# Reshaping a helical minibinder against an AraC/XylS-type protein

The target was an HTH araC/xylS-type domain-containing protein from Comamonas thiooxydans, possibly just one domain of it, and the starting design was an 89-residue minibinder.

Target sequence: MLDRLVLQSASVREQQALARPLGGLAAQVRRRVLEYIDAHLARSEALTLSQLAQVANLSEFHFARMFRQSMGCTPHGWIALKRLARARDLLGQPRGAPALEMVAAECGYSSASHLARSFRVEMGVTPTQYARARRNT

Starting design: SKEQVRRDERTALARAEIIDELMADPRVQAHYRASPALRADFAEVKKTFAALMRSDPRDFAGYRRAFLRFERAFLKWLRRVIRLLRASS

Backbone model:
């Protein structure tokens, strides 16, 4: 029984190798997933691994492998980068930054504290320090 | 260490490939439909894998803990798959 499972797995791997797509996500799938992430960036419940895999029409496990291969990071890592970029844009507005809780909500951070921690880790300064520096230029 | 995180990620992605292969097997699918225990084991595999995919690879200790939780869930699920296939042959 175990020997048949092993042999059957080897046969399945051989068939999959012959049909395997070249490289990570197909270009159309990658575009659809990335556009979906951009459109739902503020809604963490729409950006679970399960939901992104469903958008790609892949299993969660296959999607994670293909996304990592295509993007060089996990889906969560990509979302974090996009949220940070949106936060920088909002904090750098010429007329002044919105309240930190509003920035957090619009970017998909769970709170102003979550925004501040993530922002400081990535930027080396707090959101308030960043906004102040942007106003002085 | 950064090297350990890279090894853990490679192992997790290799395990994900094995999961896809086994879940494509009609006999495994039949057991999945028939066994609540197998479904519960697989739910834990999905949960721990998703948690690992959310983990920060720069947090070496946190990533290692998330990987070990996934690895334990994977092995528990795999052992049940093998047992059920043996019992049905």
């Amino acid at each position: 029984m175990l020997d048949r499972l092993v042999l059957q797995s080897a046969s399945v791997r051989e068939q999959q190798a012959l049909a395997r797509p070249l490289g990570g996500l197909a270009a159309q799938v990658r575009r659809r997933v990335l556009e979906y992430i951009d459109a739902h960036l503020a809604r963490s419940e729409a950006l679970t691994l399960s939901q992104l895999a469903q958008v790609a029409n892949l299993s969660e496990f296959h999607f994670a492998r293909m996304f990592r291969q295509s993007m060089g990071c996990t889906p969560h890592g990509w979302i974090a980068l996009k949220r940070l970029a949106r936060a920088r844009d909002l904090l750098g507005q010429p007329r002044g930054a919105p309240a930190l809780e509003m920035v957090a909500a619009e970017c998909g951070y769970s709170s102003a504290s979550h925004l501040a921690r993530s922002f400081r880790v990535e930027m080396g300064v707090t959101p308030t320090q960043y906004a102040r520096a942007r106003r002085n230029t | 260490s950064k090297e350990q995180v890279r090894r853990d990620e490679r192992t997790a992605l290799a395990r994900a490939e094995i999961i896809d292969e086994l879940m494509a097997d009609p006999r495994v699918q039949a057991h999945y439909r028939a066994s609540p225990a197998l479904r519960a084991d697989f739910a834990e595999v999905k949960k721990t894998f998703a948690a690992l995919m959310r983990s920060d690879p720069r947090d070496f200790a946190g990533y290692r803990r998330a990987f070990l939780r996934f690895e334990r869930a994977f092995l528990k699920w795999l052992r049940r798959v093998i047992r059920l296939l043996r019992a049905s042959s």

Every structure here is a model, and every gain, loss or tie is a computational estimate rather than a measurement.

The binder sat on the target through its first and third helices. Its Ala16, Ile19, Phe42, Val45, Lys46 and Phe49 surrounded the target's Phe61, while its Phe49 and Met53 lay against the target's Leu49 and Ala64. Salt bridges ran from the binder's Glu9, Glu17, Asp20 and Arg58 to the target's Arg68, Arg20, Arg65 and Glu122, respectively.

Each variant was built on the running best and compared with it. Substitutions always refer to the binder.

## Ala87→Ile

Ala87, at the end of the fourth helix, had no steady contact with the target. Our calculations indicated that isoleucine was about neutral toward complex formation. The pose shifted, but the larger side chain found no partner either, so the starting design remained the running best.

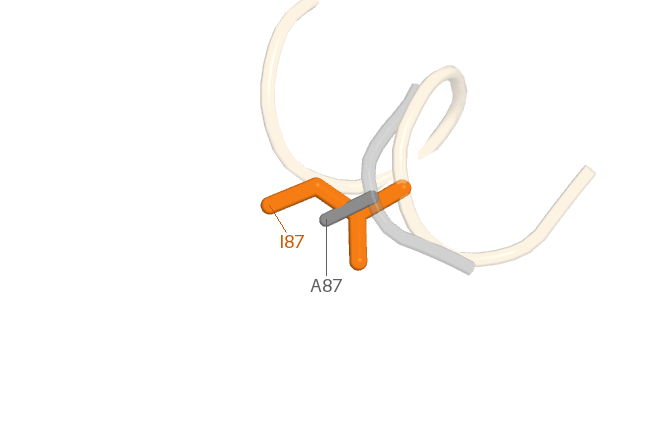
Ala87→Ile, with the old binder laid onto the new pose and no target residue near enough to draw; in close-ups the old side chain is gray, the new one orange and the target blue. Each close-up shows one of several predicted models, with close polar atoms joined by dashes; the description keeps to bonds found in a majority of the models.

## Ala16→Ser

Ala16, in the first helix, rested against the target's Phe61 and Arg65. With serine introduced, we saw tighter predicted binding, and this variant became the running best.

Ser16 stayed against Phe61 and hydrogen-bonded to Arg65 through both backbone and side chain. A hydroxyl adds little bulk, which probably suits a tight spot beside a charged group. Elsewhere, the binder's Ala50 met the target's Leu49, and its Arg54 backbone hydrogen-bonded to the target's His76.

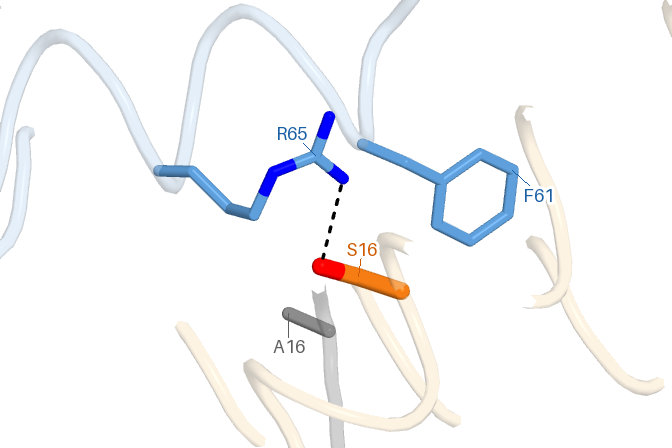
Ala16→Ser beside the target's Phe61 and Arg65.

## Ile18→Val/Phe42→Leu

Ile18, in the first helix, had no regular partner on the target, while Phe42, in the third, lay against the target's Phe61. Predicted binding went down with this pair, and it was dropped.

Neither new residue held a contact, and the binder's Ala50 left the target's Leu49. Losing the aromatic contact might have mattered, but the two substitutions could not be judged separately.

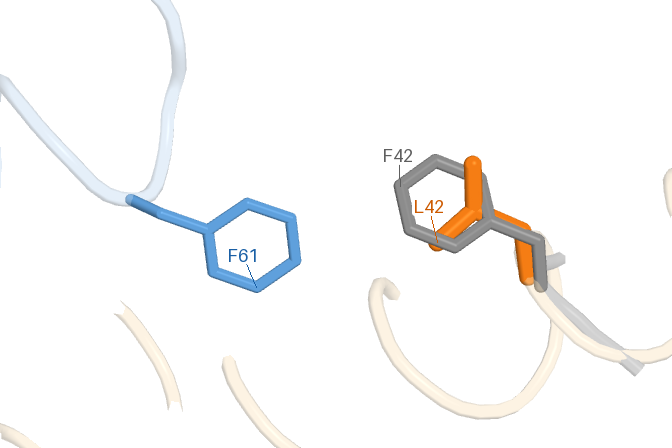
Phe42→Leu near the target's Phe61.

## Ser16→Gln/Glu21→Leu

Ser16 touched the target's Phe61 and hydrogen-bonded to its Arg65; Glu21, further along the helix, had no steady contact in the running best. The calculations indicated that the pair strongly disfavored complex formation, and it was discarded.

The variant could not be placed reliably on the target. Glutamine may be too long for the serine's niche, though Leu21 could share the blame.

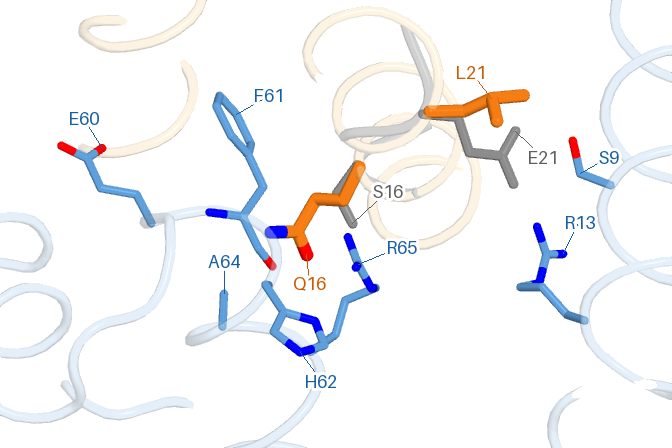
Ser16→Gln/Glu21→Leu laid onto the earlier pose, with target residues including Arg13, Phe61 and Arg65.

## Ala50→Val

Ala50, in the third helix, sat against the target's Leu49. Introducing valine gave much looser predicted binding, so alanine stayed.

Val50 only grazed the target's Leu49 and Glu60, and the pose shifted. The first helix picked up contacts with the target's Glu14 and Leu18, but the binder's Met53 lost Leu49 and its Arg54 lost the hydrogen bond to His76. The branched side chain probably kept the third helix from seating closely.

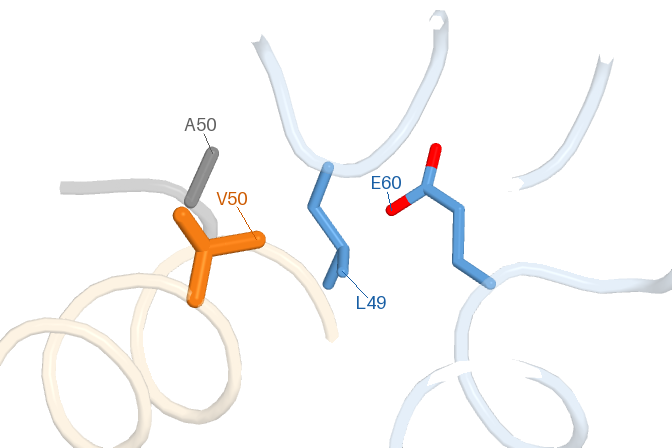
Ala50→Val with the target's Leu49 and Glu60.

## Ser16→Phe

This variant changed only Ser16, the small residue between the target's Phe61 and Arg65. Modelled binding fell sharply, and serine was retained.

No convincing pose emerged. Phenylalanine lacks the hydroxyl, but so did the original alanine, which makes the bulk of the ring the likelier problem.

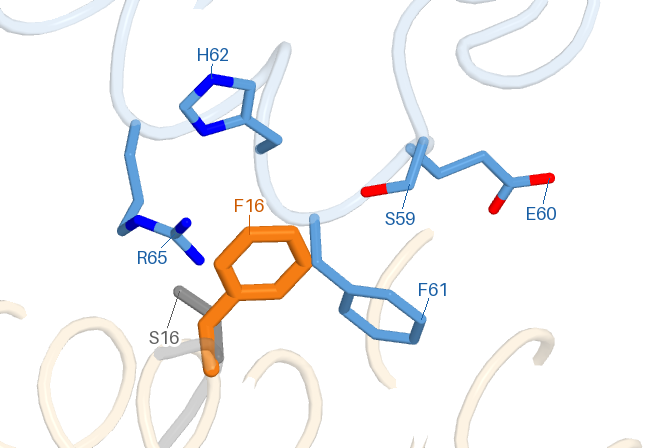
Ser16→Phe laid onto the earlier pose, with target residues including Phe61, His62 and Arg65.

## Phe49→Leu

The binder's Phe49, in the third helix, spanned the target's Leu49, Phe61 and Ala64. By our calculations, leucine heavily disfavored the complex, and it was not kept.

The model offered no dependable arrangement of the two proteins. Leucine is still hydrophobic, so this patch seems to need the reach or flat face of the ring as well.

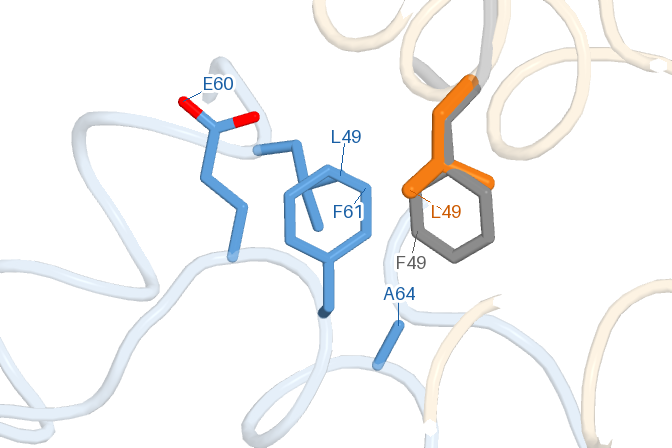
Phe49→Leu laid onto the earlier pose, with the target's Leu49, Glu60, Phe61 and Ala64.

## Phe49→Asn

Here asparagine replaced the same ring over the target's Leu49, Phe61 and Ala64. We saw far looser predicted binding, and Phe49 remained.

Again the pose was uncertain. A short polar amide would be expected to cover this nonpolar surface poorly, and burying it without hydrogen-bond partners is costly.

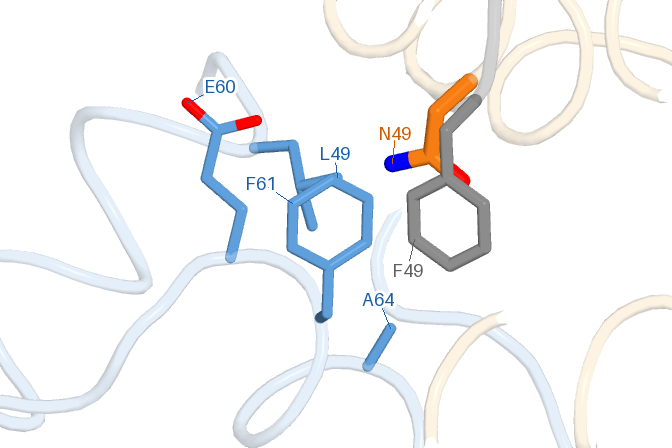
Phe49→Asn laid onto the earlier pose, with the target's Leu49, Glu60, Phe61 and Ala64.

## Ile18→Leu

Ile18 made no lasting contact with the target. With leucine in its place, predicted binding stayed about where it was. Leu18 did not engage the target either, so the swap between similar side chains apparently mattered little, and it was not adopted.

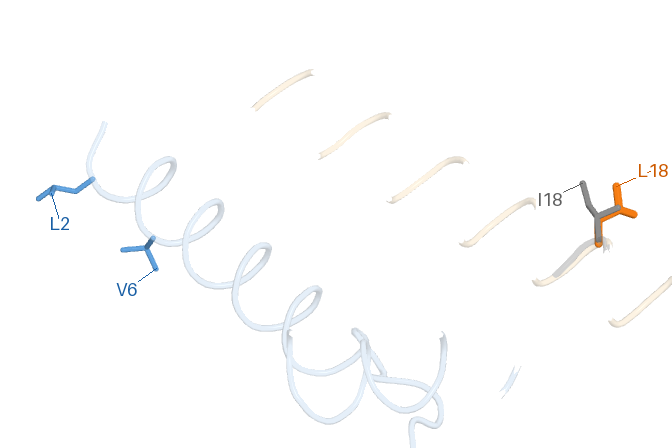
Ile18→Leu near the target's Leu2 and Val6.

## Arg58→Lys/Phe60→Leu

Arg58, in a loop, formed a salt bridge with the target's Glu122, and Phe60, in the fourth helix, had no steady target contact. Our calculations indicated that the pair disfavored complex formation, and it was set aside.

Lys58 kept the bridge and Leu60 stayed off the target, but the pose moved. The first helix gained contacts with the target's Ala10, Glu14 and Leu18, while the binder's Ala50 lost the target's Leu49. These contacts do not reveal which substitution was responsible.

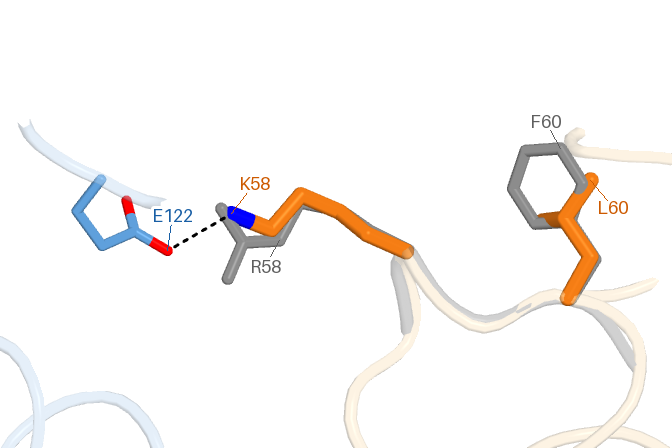
Arg58→Lys/Phe60→Leu with the target's Glu122, the old binder laid onto the new pose.

## Thr11→Ile/Arg15→Asp

Thr11 and Arg15, a turn apart on the first helix, both lacked steady target contacts. Introducing isoleucine and aspartate gave tighter predicted binding and a new running best.

In a shifted pose, Ile11 lay against the target's Ala10 and Glu14, and Asp15 formed a salt bridge with its Arg13. The binder's Arg7 and Arg10 also paired with Glu14, though its Ala50 lost the target's Leu49. Reversing a charge near an arginine and adding nonpolar surface could both have helped; neither was tested alone.

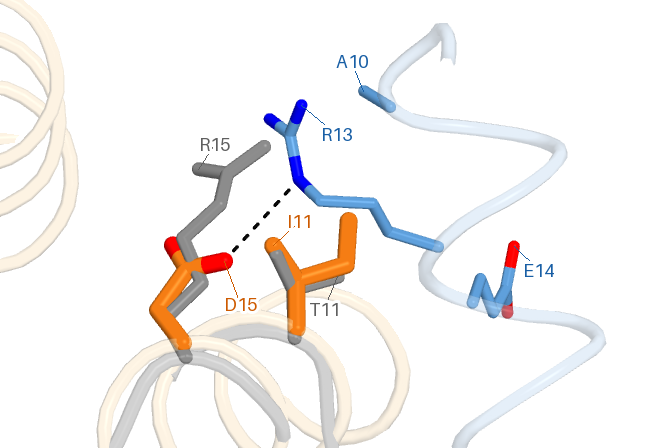
Thr11→Ile/Arg15→Asp with the target's Ala10, Arg13 and Glu14, the old binder laid onto the new pose.

## Ala14→Gln/Ser16→Tyr

Ala14, in the first helix, brushed the target's Arg13 and Ala17, while Ser16 still held its Phe61 and Arg65. Predicted binding dropped steeply with this pair, which was rejected.

No trustworthy complex was obtained. Tyrosine's size fits the trouble seen with other large residues at position 16, although Gln14 may have contributed.

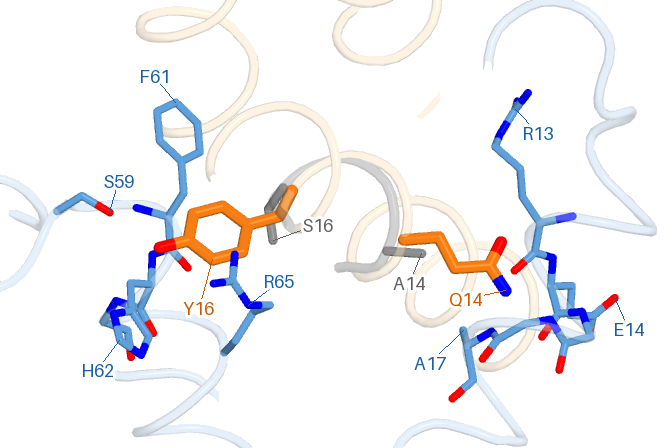
Ala14→Gln/Ser16→Tyr laid onto the earlier pose, with target residues including Arg13, Ala17, Phe61 and Arg65.

## Ala14→Pro

This time Ala14, with its light touch on the target's Arg13 and Ala17, changed alone. The calculations had proline strongly disfavoring the complex, so alanine stayed.

The binder had no well-defined placement. Proline cannot donate a backbone hydrogen bond, and it probably distorted a helix that carried much of the interface.

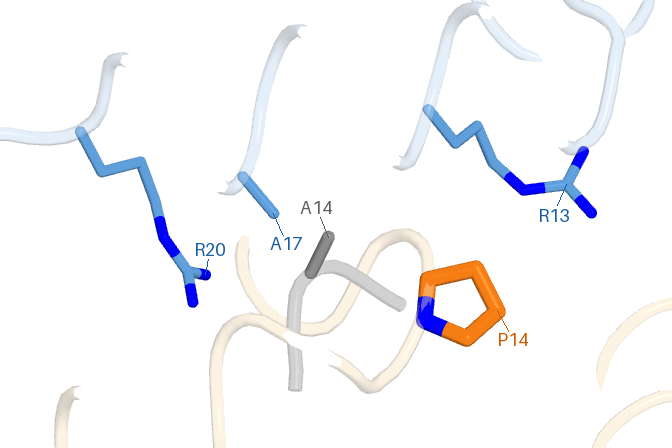
Ala14→Pro laid onto the earlier pose, with the target's Arg13, Ala17 and Arg20.

## Phe42→Tyr

Phe42 was one of the residues enclosing the target's Phe61. With tyrosine there, we saw essentially steady predicted binding. The ring kept its contact and the hydroxyl found no new target partner, which may explain the tie. The running best was unchanged.

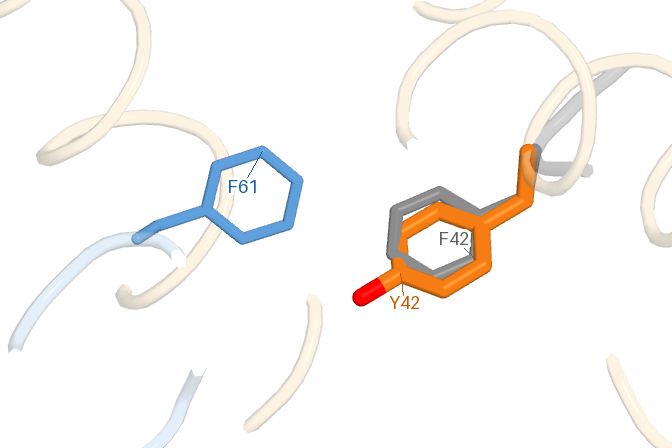
Phe42→Tyr beside the target's Phe61.

## Ile82→Val

In the running best, Ile82 of the fourth helix rested on the target's Leu2 and Val6. Computed binding hardly moved with valine. Val82 touched the same residues, suggesting that the extra carbon was dispensable, but the substitution was not carried forward.

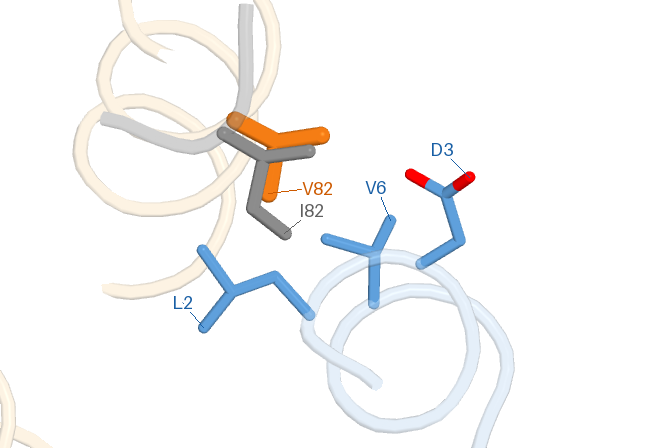
Ile82→Val with the target's Leu2, Asp3 and Val6.

## Glu9→Asp/Phe42→Leu

Glu9, in the first helix, lay along the target's Arg68 and formed a salt bridge with it, while Phe42 touched the target's Phe61. Our calculations indicated that shortening both disfavored complex formation, and the pair was dropped.

Asp9 kept the bridge but no longer nestled against Arg68. Leu42 lost Phe61, and the binder's Leu13 lost the target's Arg65. Either substitution could have caused the decline.

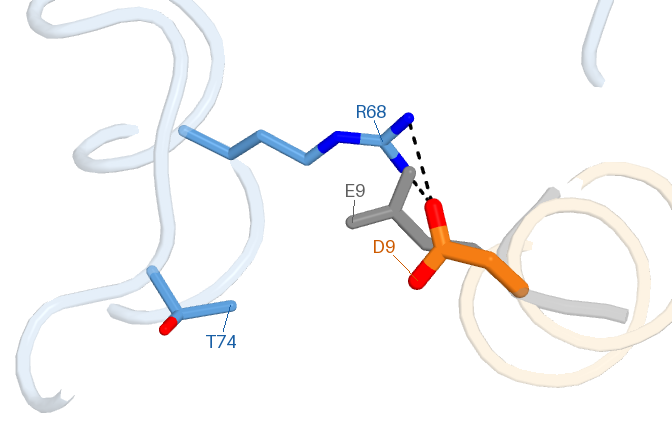
Glu9→Asp with the target's Arg68 and Thr74.

## Phe42→Ile

Here only Phe42, next to the target's Phe61, was replaced. Introducing isoleucine left predicted binding about level, and the running best stood.

Ile42 had no steady target contact, so the ring's touch on Phe61 appears optional. Its loss alone is therefore a poor explanation for the declines in the pairs containing Leu42.

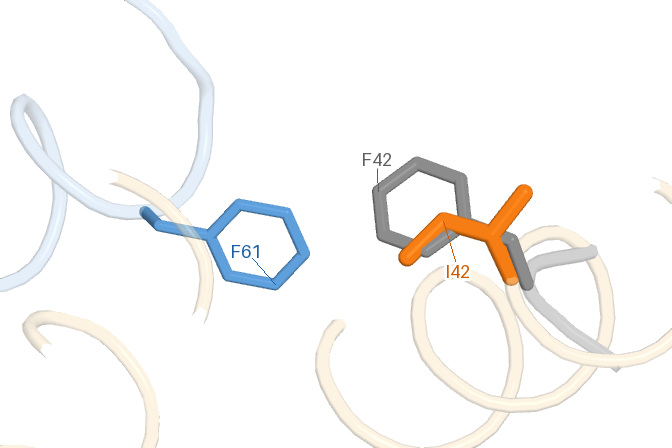
Phe42→Ile near the target's Phe61.

## Glu9→Ala

Glu9 offered both a negative charge and a close-fitting side chain to the target's Arg68. With alanine, predicted binding went down, and glutamate was kept.

Ala9 scarcely reached Arg68, and the missing salt bridge is a plausible cause. There were distant changes too: the binder's Leu22 met the target's Leu5, while its Ile82 and Arg86 lost the target's Leu2 and Asp3, respectively.

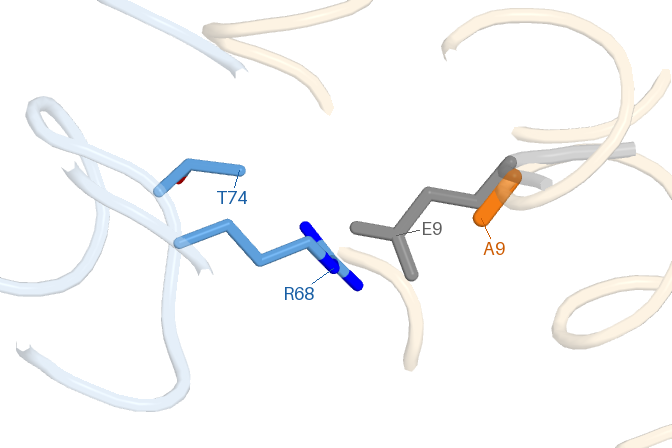
Glu9→Ala with the target's Arg68 and Thr74.

## Leu13→Tyr

Leu13, in the first helix, lay against the target's Arg65 and Arg68. Our calculations indicated that tyrosine favored complex formation, and it was carried forward.

Tyr13 kept both arginines and also reached the target's Ala64. Aromatic rings sit well against arginine side chains, and the broader coverage probably helped. The binder's Glu9 kept its salt bridge to Arg68 but no longer packed against it. Meanwhile, the binder's Leu22 gained the target's Met1 and Leu5, and its Ile82 also met Leu5.

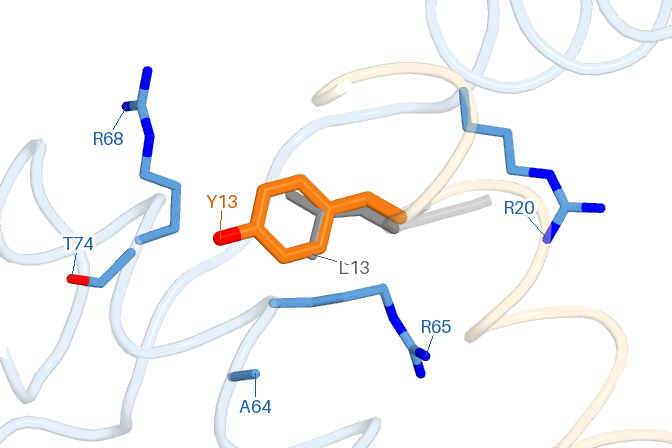
Leu13→Tyr with target residues including Ala64, Arg65 and Arg68.

## Thr11→Ile/Leu13→Tyr/Arg15→Asp/Ala16→Ser

The best design overall combined these substitutions, all in the first helix. It was predicted to bind far better than the starting design, with a confidently modelled interface.

Final design: SKEQVRRDERIAYADSEIIDELMADPRVQAHYRASPALRADFAEVKKTFAALMRSDPRDFAGYRRAFLRFERAFLKWLRRVIRLLRASS

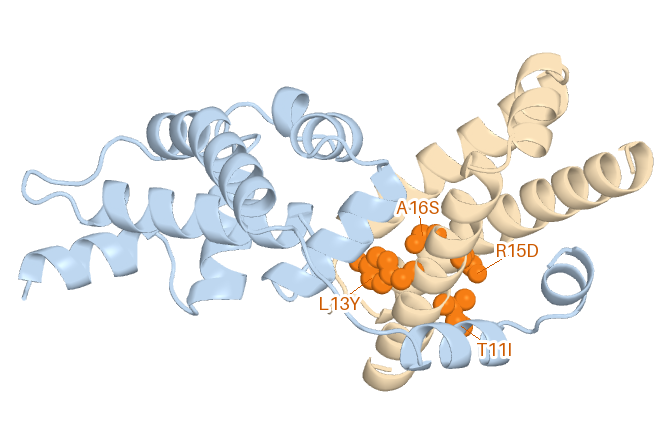
The final complex, with the target in pale blue, the binder in pale orange and the side chains that differ from the start as orange spheres.

## What this target wants from a binder

The predictions favor a close fit around the target's Phe61, Leu49 and Ala64. On the binder, that means phenylalanine at 49, alanine at 50 and a small residue at 16, where serine can hydrogen-bond to the target's Arg65. The binder's Ile19, Val45, Lys46 and Met53 completed this patch but were never varied. Position 42 tolerated tyrosine or isoleucine.

Around that core, the models favor partners for the target's arginines: glutamate at 9 for Arg68, and tyrosine at 13 across Arg65 and Arg68. Isoleucine at 11 with aspartate at 15, supported only as a pair, extends the interface to the target's Ala10, Arg13 and Glu14. The binder's untested Glu17 and Asp20 paired with the target's Arg20 and Arg65, and its Leu22, Leu78, Ile82 and Leu85 covered the target's nonpolar N-terminus.

The predictions argue against bulk at binder position 16, valine at 50, leucine or asparagine at 49, proline at 14, and removing the charge at 9.